# Reshaping a helical minibinder against a PTS EIIA domain

The binder covered a largely helical surface of a PTS EIIA type-4 domain-containing protein from Bacilli, where a hydrophobic patch lay beside a rim of polar and acidic residues. The binder had 88 residues and met this surface with its second and third helices.

Target sequence: MRSVILVGHGDGCLGMKQSAESILGEQSNLTAISLGMSEGMESYVSRLEKTISEQEQFGFNEWLILSDIKGGTPSNVATLVAKNSSIIHVVSGYHLAMILTACTNETILPDDLIQETTQMIQKII

Starting binder sequence: SRALRRRVARLERRVRRTYREQLEAGGDGRFAVVLAFLFQRLVRQFRKLEAAGDSLSREELERAVRNIEVISRRFLEEVRRARRAAAQ

The predicted pose of the binder on its target:
């Protein structure tokens, strides 16, 4: 069972979780961990590691971490936690369609997730 | 591989019929959005598989079919949820 974790600056990822659940209903596999305005890297690492450990005890065995922007603290922390892991993957630059796709196809490969959901960014007019 | 393509064709007909029925039944809010989202993803996958023709290896075809089946299962589950909500 794969867990989807949103990581990002401030309340942005919390709002994205709320938006996704307003469409999908409650998703027990979707968690948002926001970086506090004055929160340091060490504290954020600890929160992410604790969440993964608790989810592992609940029966999750794979993690897909979606970060808001590459190079930010949330993305860098996710990369550090995922380093040398075959069961933790990180994708940066989330948008609502990416989150919805990850939640509704629990086995989609990270590369396929990127390919499919980038195509959903379109000029409409 | 003809068997896999026939299975996808049957699934496509079921998905399209089911979605049409849901549109005619009238849905609101959450279900209208989620069903439209999943349906548009499925249509894209059906077209992608059709456009590939015979160019796919057996492994590529099996993966494409499995992906379609996963999305279709979720779509049909959301339809069941929408129908249960409407009945209450």
């Amino acid at each position: 069972m794969r867990s989807v974790i949103l990581v990002g600056h401030g309340d942005g990822c919390l709002g994205m979780k709320q938006s996704a659940e307003s469409i999908l209903g409650e998703q027990s596999n979707l968690t948002a961990i926001s970086l506090g305005m004055s929160e340091g890297m060490e504290s954020y690492v600890s929160r992410l590691e604790k969440t993964i450990s608790e989810q592992e005890q609940f029966g999750f065995n794979e993690w897909l971490i979606l970060s808001d922007i590459k190079g930010g603290t949330p993305s860098n922390v996710a990369t550090l936690v995922a380093k040398n892991s075959s069961i933790i993957h990180v994708v940066s630059g989330y948008h609502l369609a990416m989150i919805l796709t990850a939640c509704t196809n629990e086995t989609i490969l990270p590369d396929d997730l990127i390919q499919e959901t980038t195509q959903m960014i379109q000029k409409i007019i | 591989s003809r068997a896999l393509r026939r299975r996808v064709a049957r699934l496509e007909r079921r998905v399209r019929r089911t979605y049409r029925e849901q549109l005619e039944a009238g849905g609101d809010g959450r279900f209208a959005v989620v069903l439209a989202f999943l349906f548009q993803r499925l249509v894209r996958q059906f077209r992608k598989l059709e456009a590939a023709g015979d160019s796919l290896s057996r492994e590529e075809l099996e993966r494409a079919v499995r992906n379609i089946e996963v999305i279709s299962r979720r779509f049909l589950e959301e339809v069941r949820r929408a129908r249960r909500a409407a009945a209450q």

On binder helix 2, Phe37 lay against target Ala97, Leu100 and Met120, while Arg41 hydrogen-bonded to target Thr104 and formed a salt bridge with target Glu116. Helix 3 rested on target Thr104 and Asn105.

All structures were computed, and each edit's effect was inferred from the predicted interface rather than measured. Each trial modified the best binder so far, called the template, and was judged against it. Edits were carried forward only when predicted binding improved.

## Trial 1

Glutamine in place of Arg63 and asparagine in place of Arg74, both on helix 3, reduced predicted binding. Arg74 had leaned on target Thr104, whereas Arg63 had no stable partner. The variant could not be placed reliably, leaving the cause open.

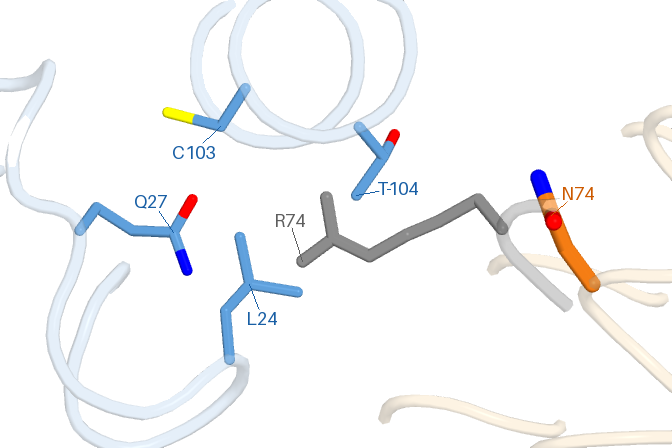
Asparagine (orange) in place of Arg74 (gray), with target Leu24, Gln27, Cys103 and Thr104 in blue. Each close-up shows one of several predicted models, with close polar atoms joined by dashes; some don't hold up in repeat predictions, and the text doesn't count them.

## Trial 2

With threonine in place of Ser57 in a loop and isoleucine in place of Glu78 on helix 3, predicted binding was reduced. Ser57 had made no lasting contact and Glu78 had only grazed target Leu24, so the contacts did not explain why the binder's placement became uncertain.

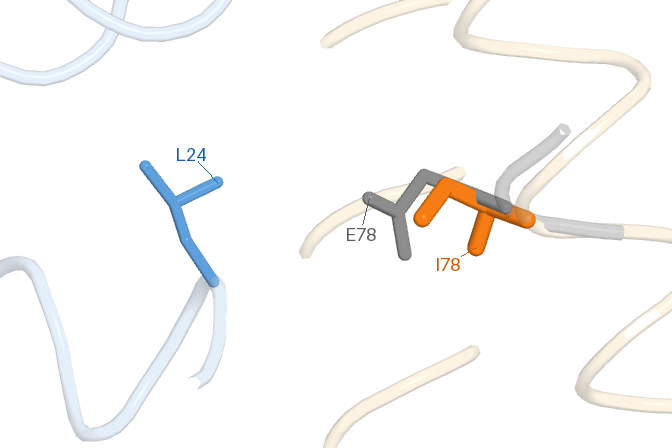
Isoleucine in place of Glu78, with target Leu24.

## Trial 3

Tyrosine in place of Gln45, serine in place of Val70 and asparagine in place of Arg74 improved predicted binding. On helix 2, Gln45 had scarcely reached target Glu116, but the longer tyrosine lay against it and hydrogen-bonded to it. On helix 3, Ser70 kept the valine's contact with target Asn105 and added hydrogen bonds to that residue and target Glu106. Asn74 stayed against target Thr104 and bonded to its backbone.

Short polar side chains plausibly suited this rim, since they could form hydrogen bonds at close range, though no single edit could be credited. All three entered the template, in which binder Arg44, Arg63 and Asn67 also gained contacts.

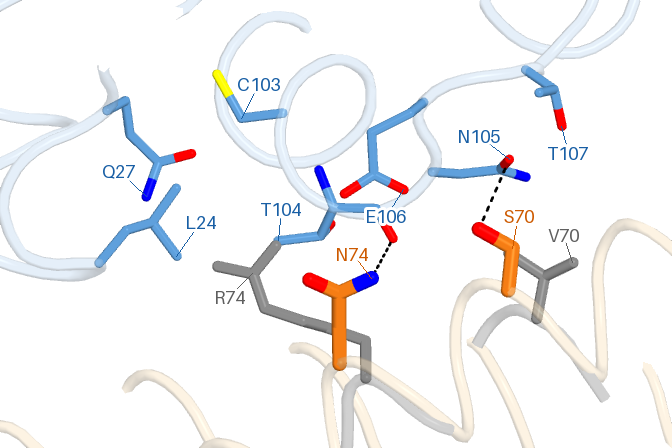
Asparagine in place of Arg74 and serine in place of Val70, with target Thr104, Asn105 and Glu106.

## Trial 4

Lysine in place of Arg30, glutamate in place of Arg63 and leucine in place of Asn74 sharply reduced predicted binding. Arg30, on helix 2, had bonded to the backbone of target Ile23, and Arg63 had paired with target Asp112. No dependable pose emerged, but glutamate might have repelled that aspartate, and a leucine side chain could not hydrogen-bond as asparagine did.

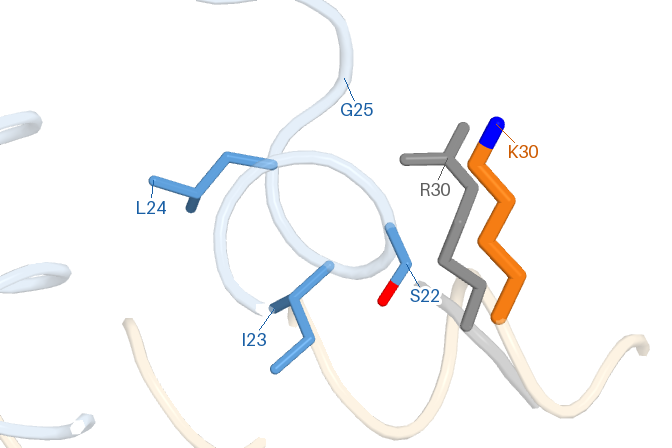
Lysine in place of Arg30, with target Ser22 through Gly25.

## Trial 5

This trial combined phenylalanine in place of Val34, tyrosine in place of Leu38, alanine in place of Ile71 and tyrosine in place of Asn74. Predicted binding was greatly reduced. Val34 had brushed target Ile23 and Leu24, and the others had sat around target Thr104. Three new aromatic rings may have crowded the interface, although the model was too uncertain to show it.

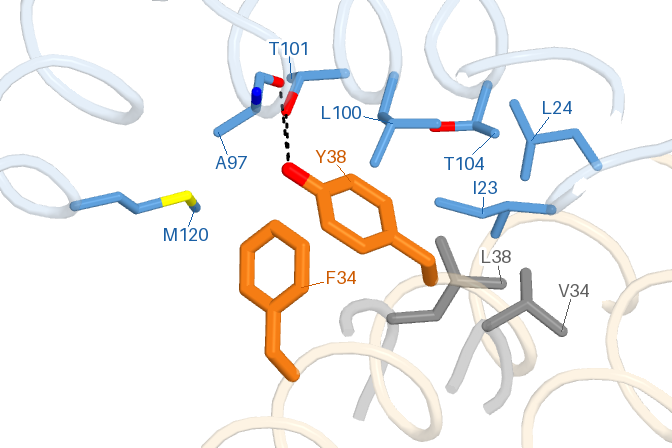
Tyrosine in place of Leu38 and phenylalanine in place of Val34, with target Ile23, Leu24, Leu100 and Thr104.

## Trial 6

Glycine in place of Arg30, leucine in place of Phe37, alanine in place of Arg41 and asparagine in place of Arg81 left predicted binding much reduced. Phe37 and Arg41 had both covered target Thr101 and Met120. The variant had no clear pose; smaller side chains probably uncovered this patch, and alanine could not replace Arg41's salt bridge.

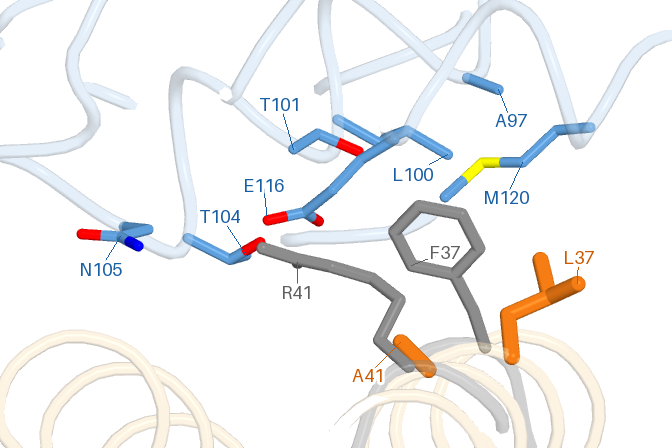
Leucine in place of Phe37 and alanine in place of Arg41, overlaid on the template's pose, with target Leu100, Thr101, Glu116 and Met120.

## Trial 7

With alanine in place of Val34 and glutamine in place of Arg63, predicted binding improved. Ala34 settled against target Ile23, perhaps because a methyl group fitted better than branched valine. Gln63 kept the contact with target Leu109 but exchanged the salt bridge to target Asp112 for a hydrogen bond to the backbone of target Thr107. Binder Arg66 also engaged that threonine, while Arg41 lost its salt bridge.

Both edits were kept. The template now held both substitutions from trial 1, suggesting that their value depended on the surrounding residues.

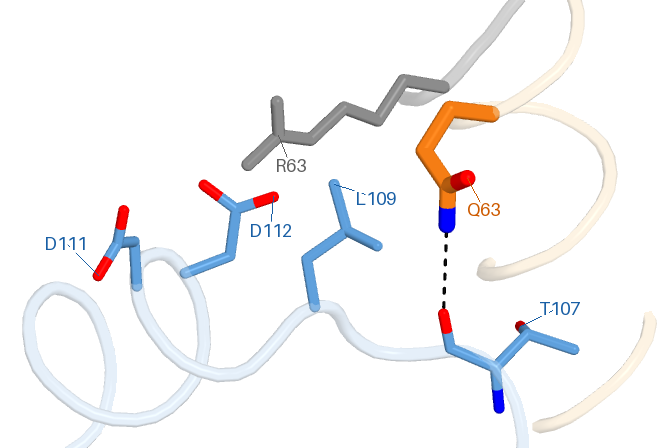
Glutamine in place of Arg63, with target Thr107, Leu109 and Asp112.

## Trial 8

Leucine in place of Arg66 and histidine in place of Ile71, both on helix 3, strongly reduced predicted binding. The old residues had lain against target Thr107 and Asn105, respectively. A polar ring may have fitted poorly in the isoleucine's space, but without a trustworthy pose neither edit could be singled out.

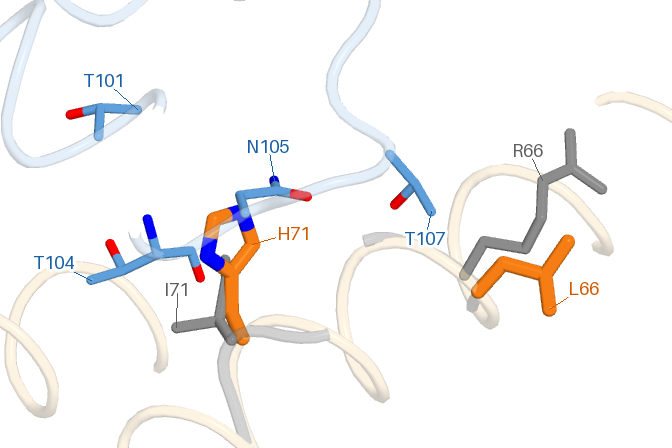
Histidine in place of Ile71 and leucine in place of Arg66, overlaid on the template's pose, with target Asn105 and Thr107.

## Trial 9

Next came methionine in place of Phe37 and asparagine in place of Ser70, and predicted binding was greatly reduced. Phe37 had covered target Leu100, Thr101 and Met120, and Ser70 had bonded to both the backbone and side chain of target Glu106. The new contacts were unresolved. Flexible methionine may have been a poor substitute for a flat ring, or asparagine too long for the serine's site.

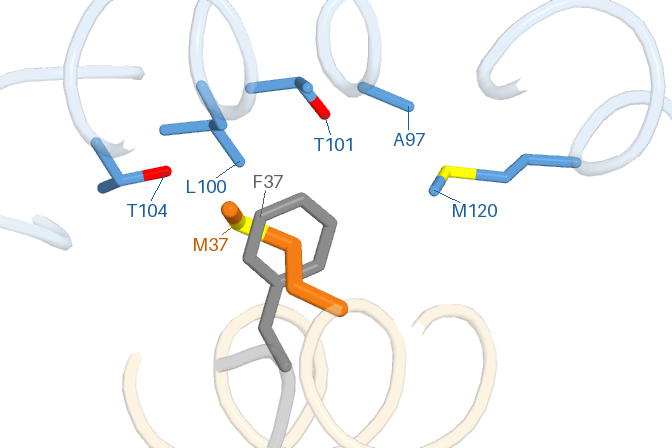
Methionine in place of Phe37, with target Leu100, Thr101 and Met120.

## Trial 10

Arginine in place of Gln63, leucine in place of Arg66, aspartate in place of Asn67 and arginine in place of Asn74 sharply reduced predicted binding. Arg74 found new hydrogen bonds to target Leu24 and Gln27. However, all four positions gave up backbone-mediated bonds along target Thr104 to Ile108, and binder Ser70 lost a bond to target Glu106. A looser hold on this stretch probably outweighed the gains.

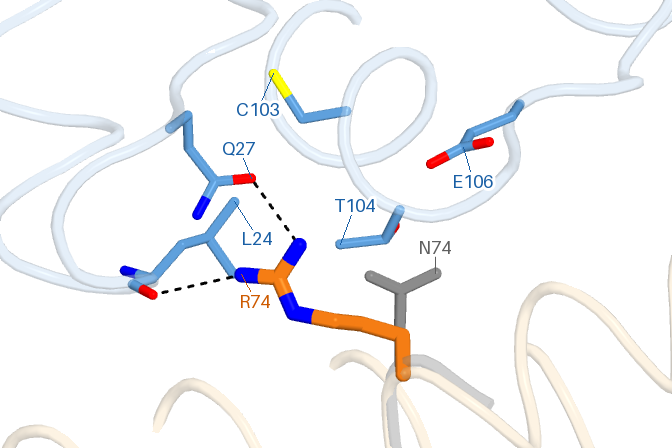
Arginine in place of Asn74, with target Leu24, Gln27, Thr104 and Glu106.

## Trial 11

With methionine in place of Arg73 and phenylalanine in place of Asn74, predicted binding was much reduced. The ring lay against target Leu24, Gln27 and Thr104 but forfeited asparagine's hydrogen bonds to target Thr104 and Glu106. Met73 lost a glancing contact with that glutamate, and binder Ser70 and Arg81 also lost hydrogen bonds. Extra nonpolar contact apparently did not compensate.

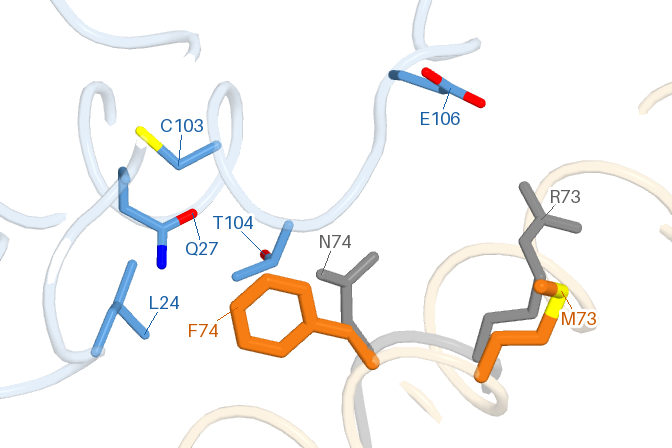
Phenylalanine in place of Asn74 and methionine in place of Arg73, with target Leu24, Gln27, Thr104 and Glu106.

## Trial 12

Valine in place of Phe37, lysine in place of Arg41, glutamine in place of Tyr45 and lysine in place of Arg66 greatly reduced predicted binding. No reliable pose remained. Valine probably fell short of the hydrophobic patch, and glutamine had earlier hardly reached target Glu116. The lysines preserved charge but lacked arginine's broad, flat hydrogen-bonding group.

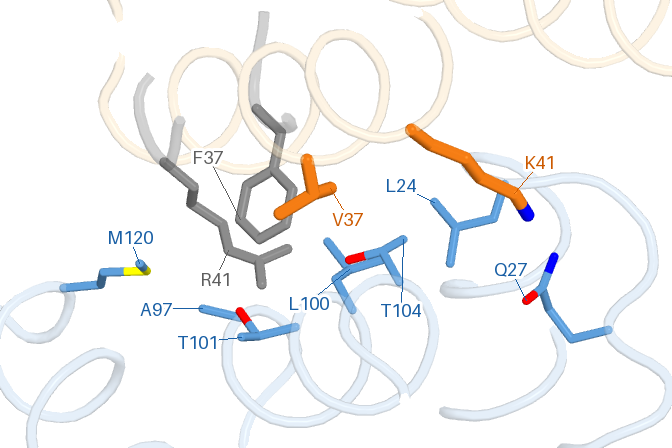
Valine in place of Phe37 and lysine in place of Arg41, with target Leu100, Thr101, Thr104 and Met120.

## Trial 13

The edits were leucine in place of Phe37, methionine in place of Arg44, isoleucine in place of Arg66 and glutamine in place of Arg73. They strongly reduced predicted binding and left the pose uncertain. Arg44, on helix 2, had bonded to target Gln119. Losing that bond, the aromatic ring or positive charge near an acidic surface could each have contributed.

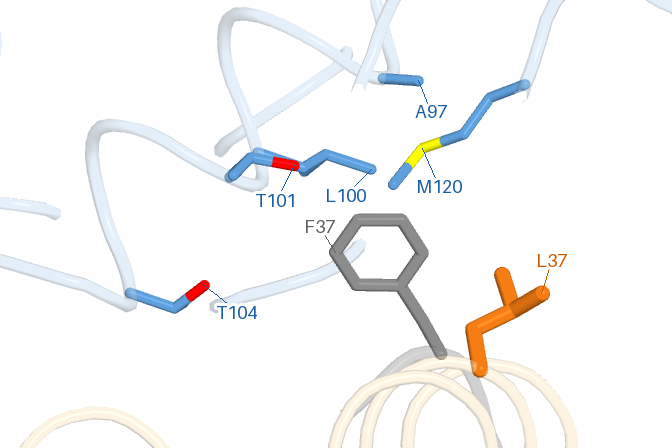
Leucine in place of Phe37, overlaid on the template's pose, with target Leu100, Thr101 and Met120.

## Trial 14

Proline in place of Arg30 and arginine in place of Gln63 reduced predicted binding by a wide margin. Proline, which can distort a helix, lost the bond to the backbone of target Ile23. Salt bridges to target Asp112 and Glu116 returned, but binder positions 63, 66 and 67 lost backbone-mediated bonds with target Thr107. As in trial 7, those bonds seemed to matter more than the charge pairs.

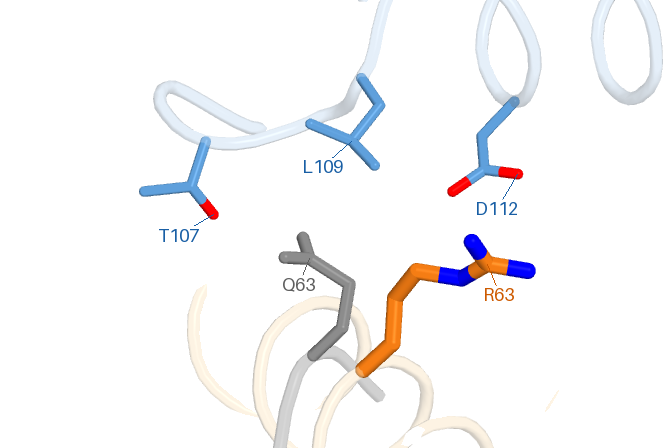
Arginine in place of Gln63, with target Thr107, Leu109 and Asp112.

## Trial 15

Arginine in place of Lys48 and lysine in place of Glu77 improved predicted binding. On helix 2, Arg48 formed a salt bridge with target Glu116, where lysine had found no steady partner. Its greater reach was a likely explanation, although Lys77 on helix 3, without a stable contact, might have helped through overall charge. Both joined the template.

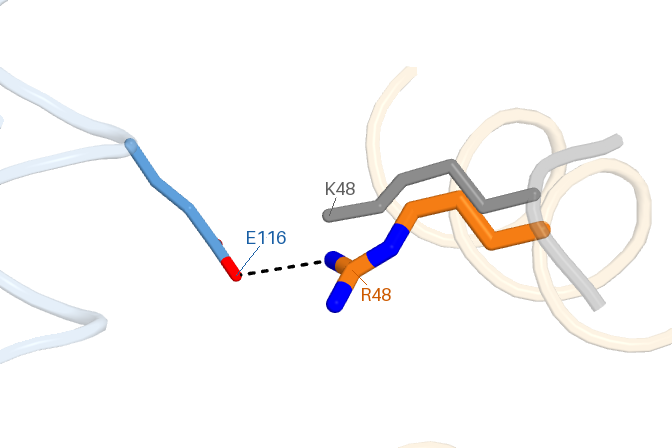
Arginine in place of Lys48, with target Glu116.

## Trial 16

With lysine in place of Arg44, leucine in place of Tyr45 and methionine in place of Asn67, predicted binding was sharply reduced. Tyr45 had hydrogen-bonded to target Glu116, and Asn67 to target Thr107 and Ile108. The variant's placement was unclear, but nonpolar replacements presumably left these partners unsatisfied.

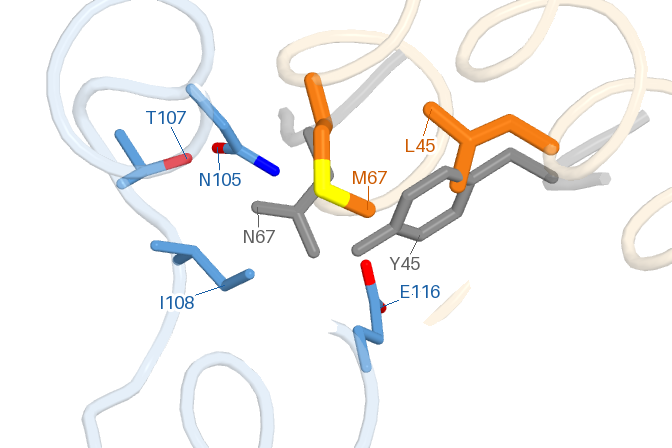
Methionine in place of Asn67 and leucine in place of Tyr45, with target Asn105, Thr107, Ile108 and Glu116.

## Trial 17

Glutamate in place of Gln22, alanine in place of Arg66, aspartate in place of Asn67 and isoleucine in place of Glu78 improved predicted binding. Ala66 kept the contacts with target Thr107, since the hydrogen bond came from the binder's backbone. Asp67, shaped like asparagine, preserved the bonds to the target loop despite the like charge of nearby target Asp112.

Glu22, on helix 1, made no steady contact, and Ile78 only skimmed target Leu24. Elsewhere, binder Phe31 gained contact with that leucine and Arg81 with target Gly25 and Glu26, while binder Phe37 left target Thr101. The gain may therefore have been indirect. All four edits were kept.

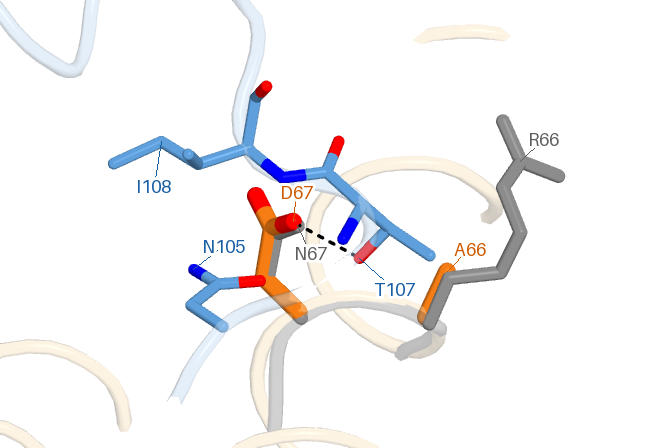
Aspartate in place of Asn67 and alanine in place of Arg66, with target Asn105, Thr107 and Ile108.

## What the target wanted from a binder

Trial 17 gave the best design, with a confidently modelled interface and predicted binding greatly improved over the start.

Final binder sequence: SRALRRRVARLERRVRRTYREELEAGGDGRFAVALAFLFQRLVRYFRRLEAAGDSLSREELEQAVADIESISRNFLKIVRRARRAAAQ

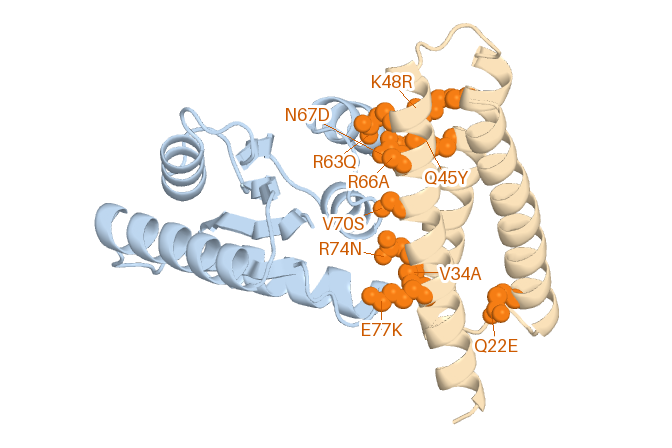
The final complex, with the target pale blue, the binder pale orange and side chains that differ from the start as orange spheres.

On binder helix 2, the predictions favored small Ala34 against target Ile23 and Leu24, aromatic Phe37 on the hydrophobic patch, and Leu38 and Arg41 at target Thr104. They also favored long hydrogen-bond donors, Tyr45 and Arg48, reaching target Glu116.

On helix 3, they favored hydrogen bonds along target Thr104 to Ile108, supplied by Gln63 and compact polar residues at 67, 70 and 74. Alanine sufficed at 66, while Ile71 rested on target Asn105, Arg73 paired with target Glu106, and Arg81 held the backbone of target Leu24 and Glu26.

The predictions disfavored variants that replaced binder Arg30, Phe37 or Arg41, put aromatic rings at 34 and 38, or traded the polar residues at 45, 67 or 74 for hydrophobic ones. Because edits always came in groups, these preferences remained inferences from combinations.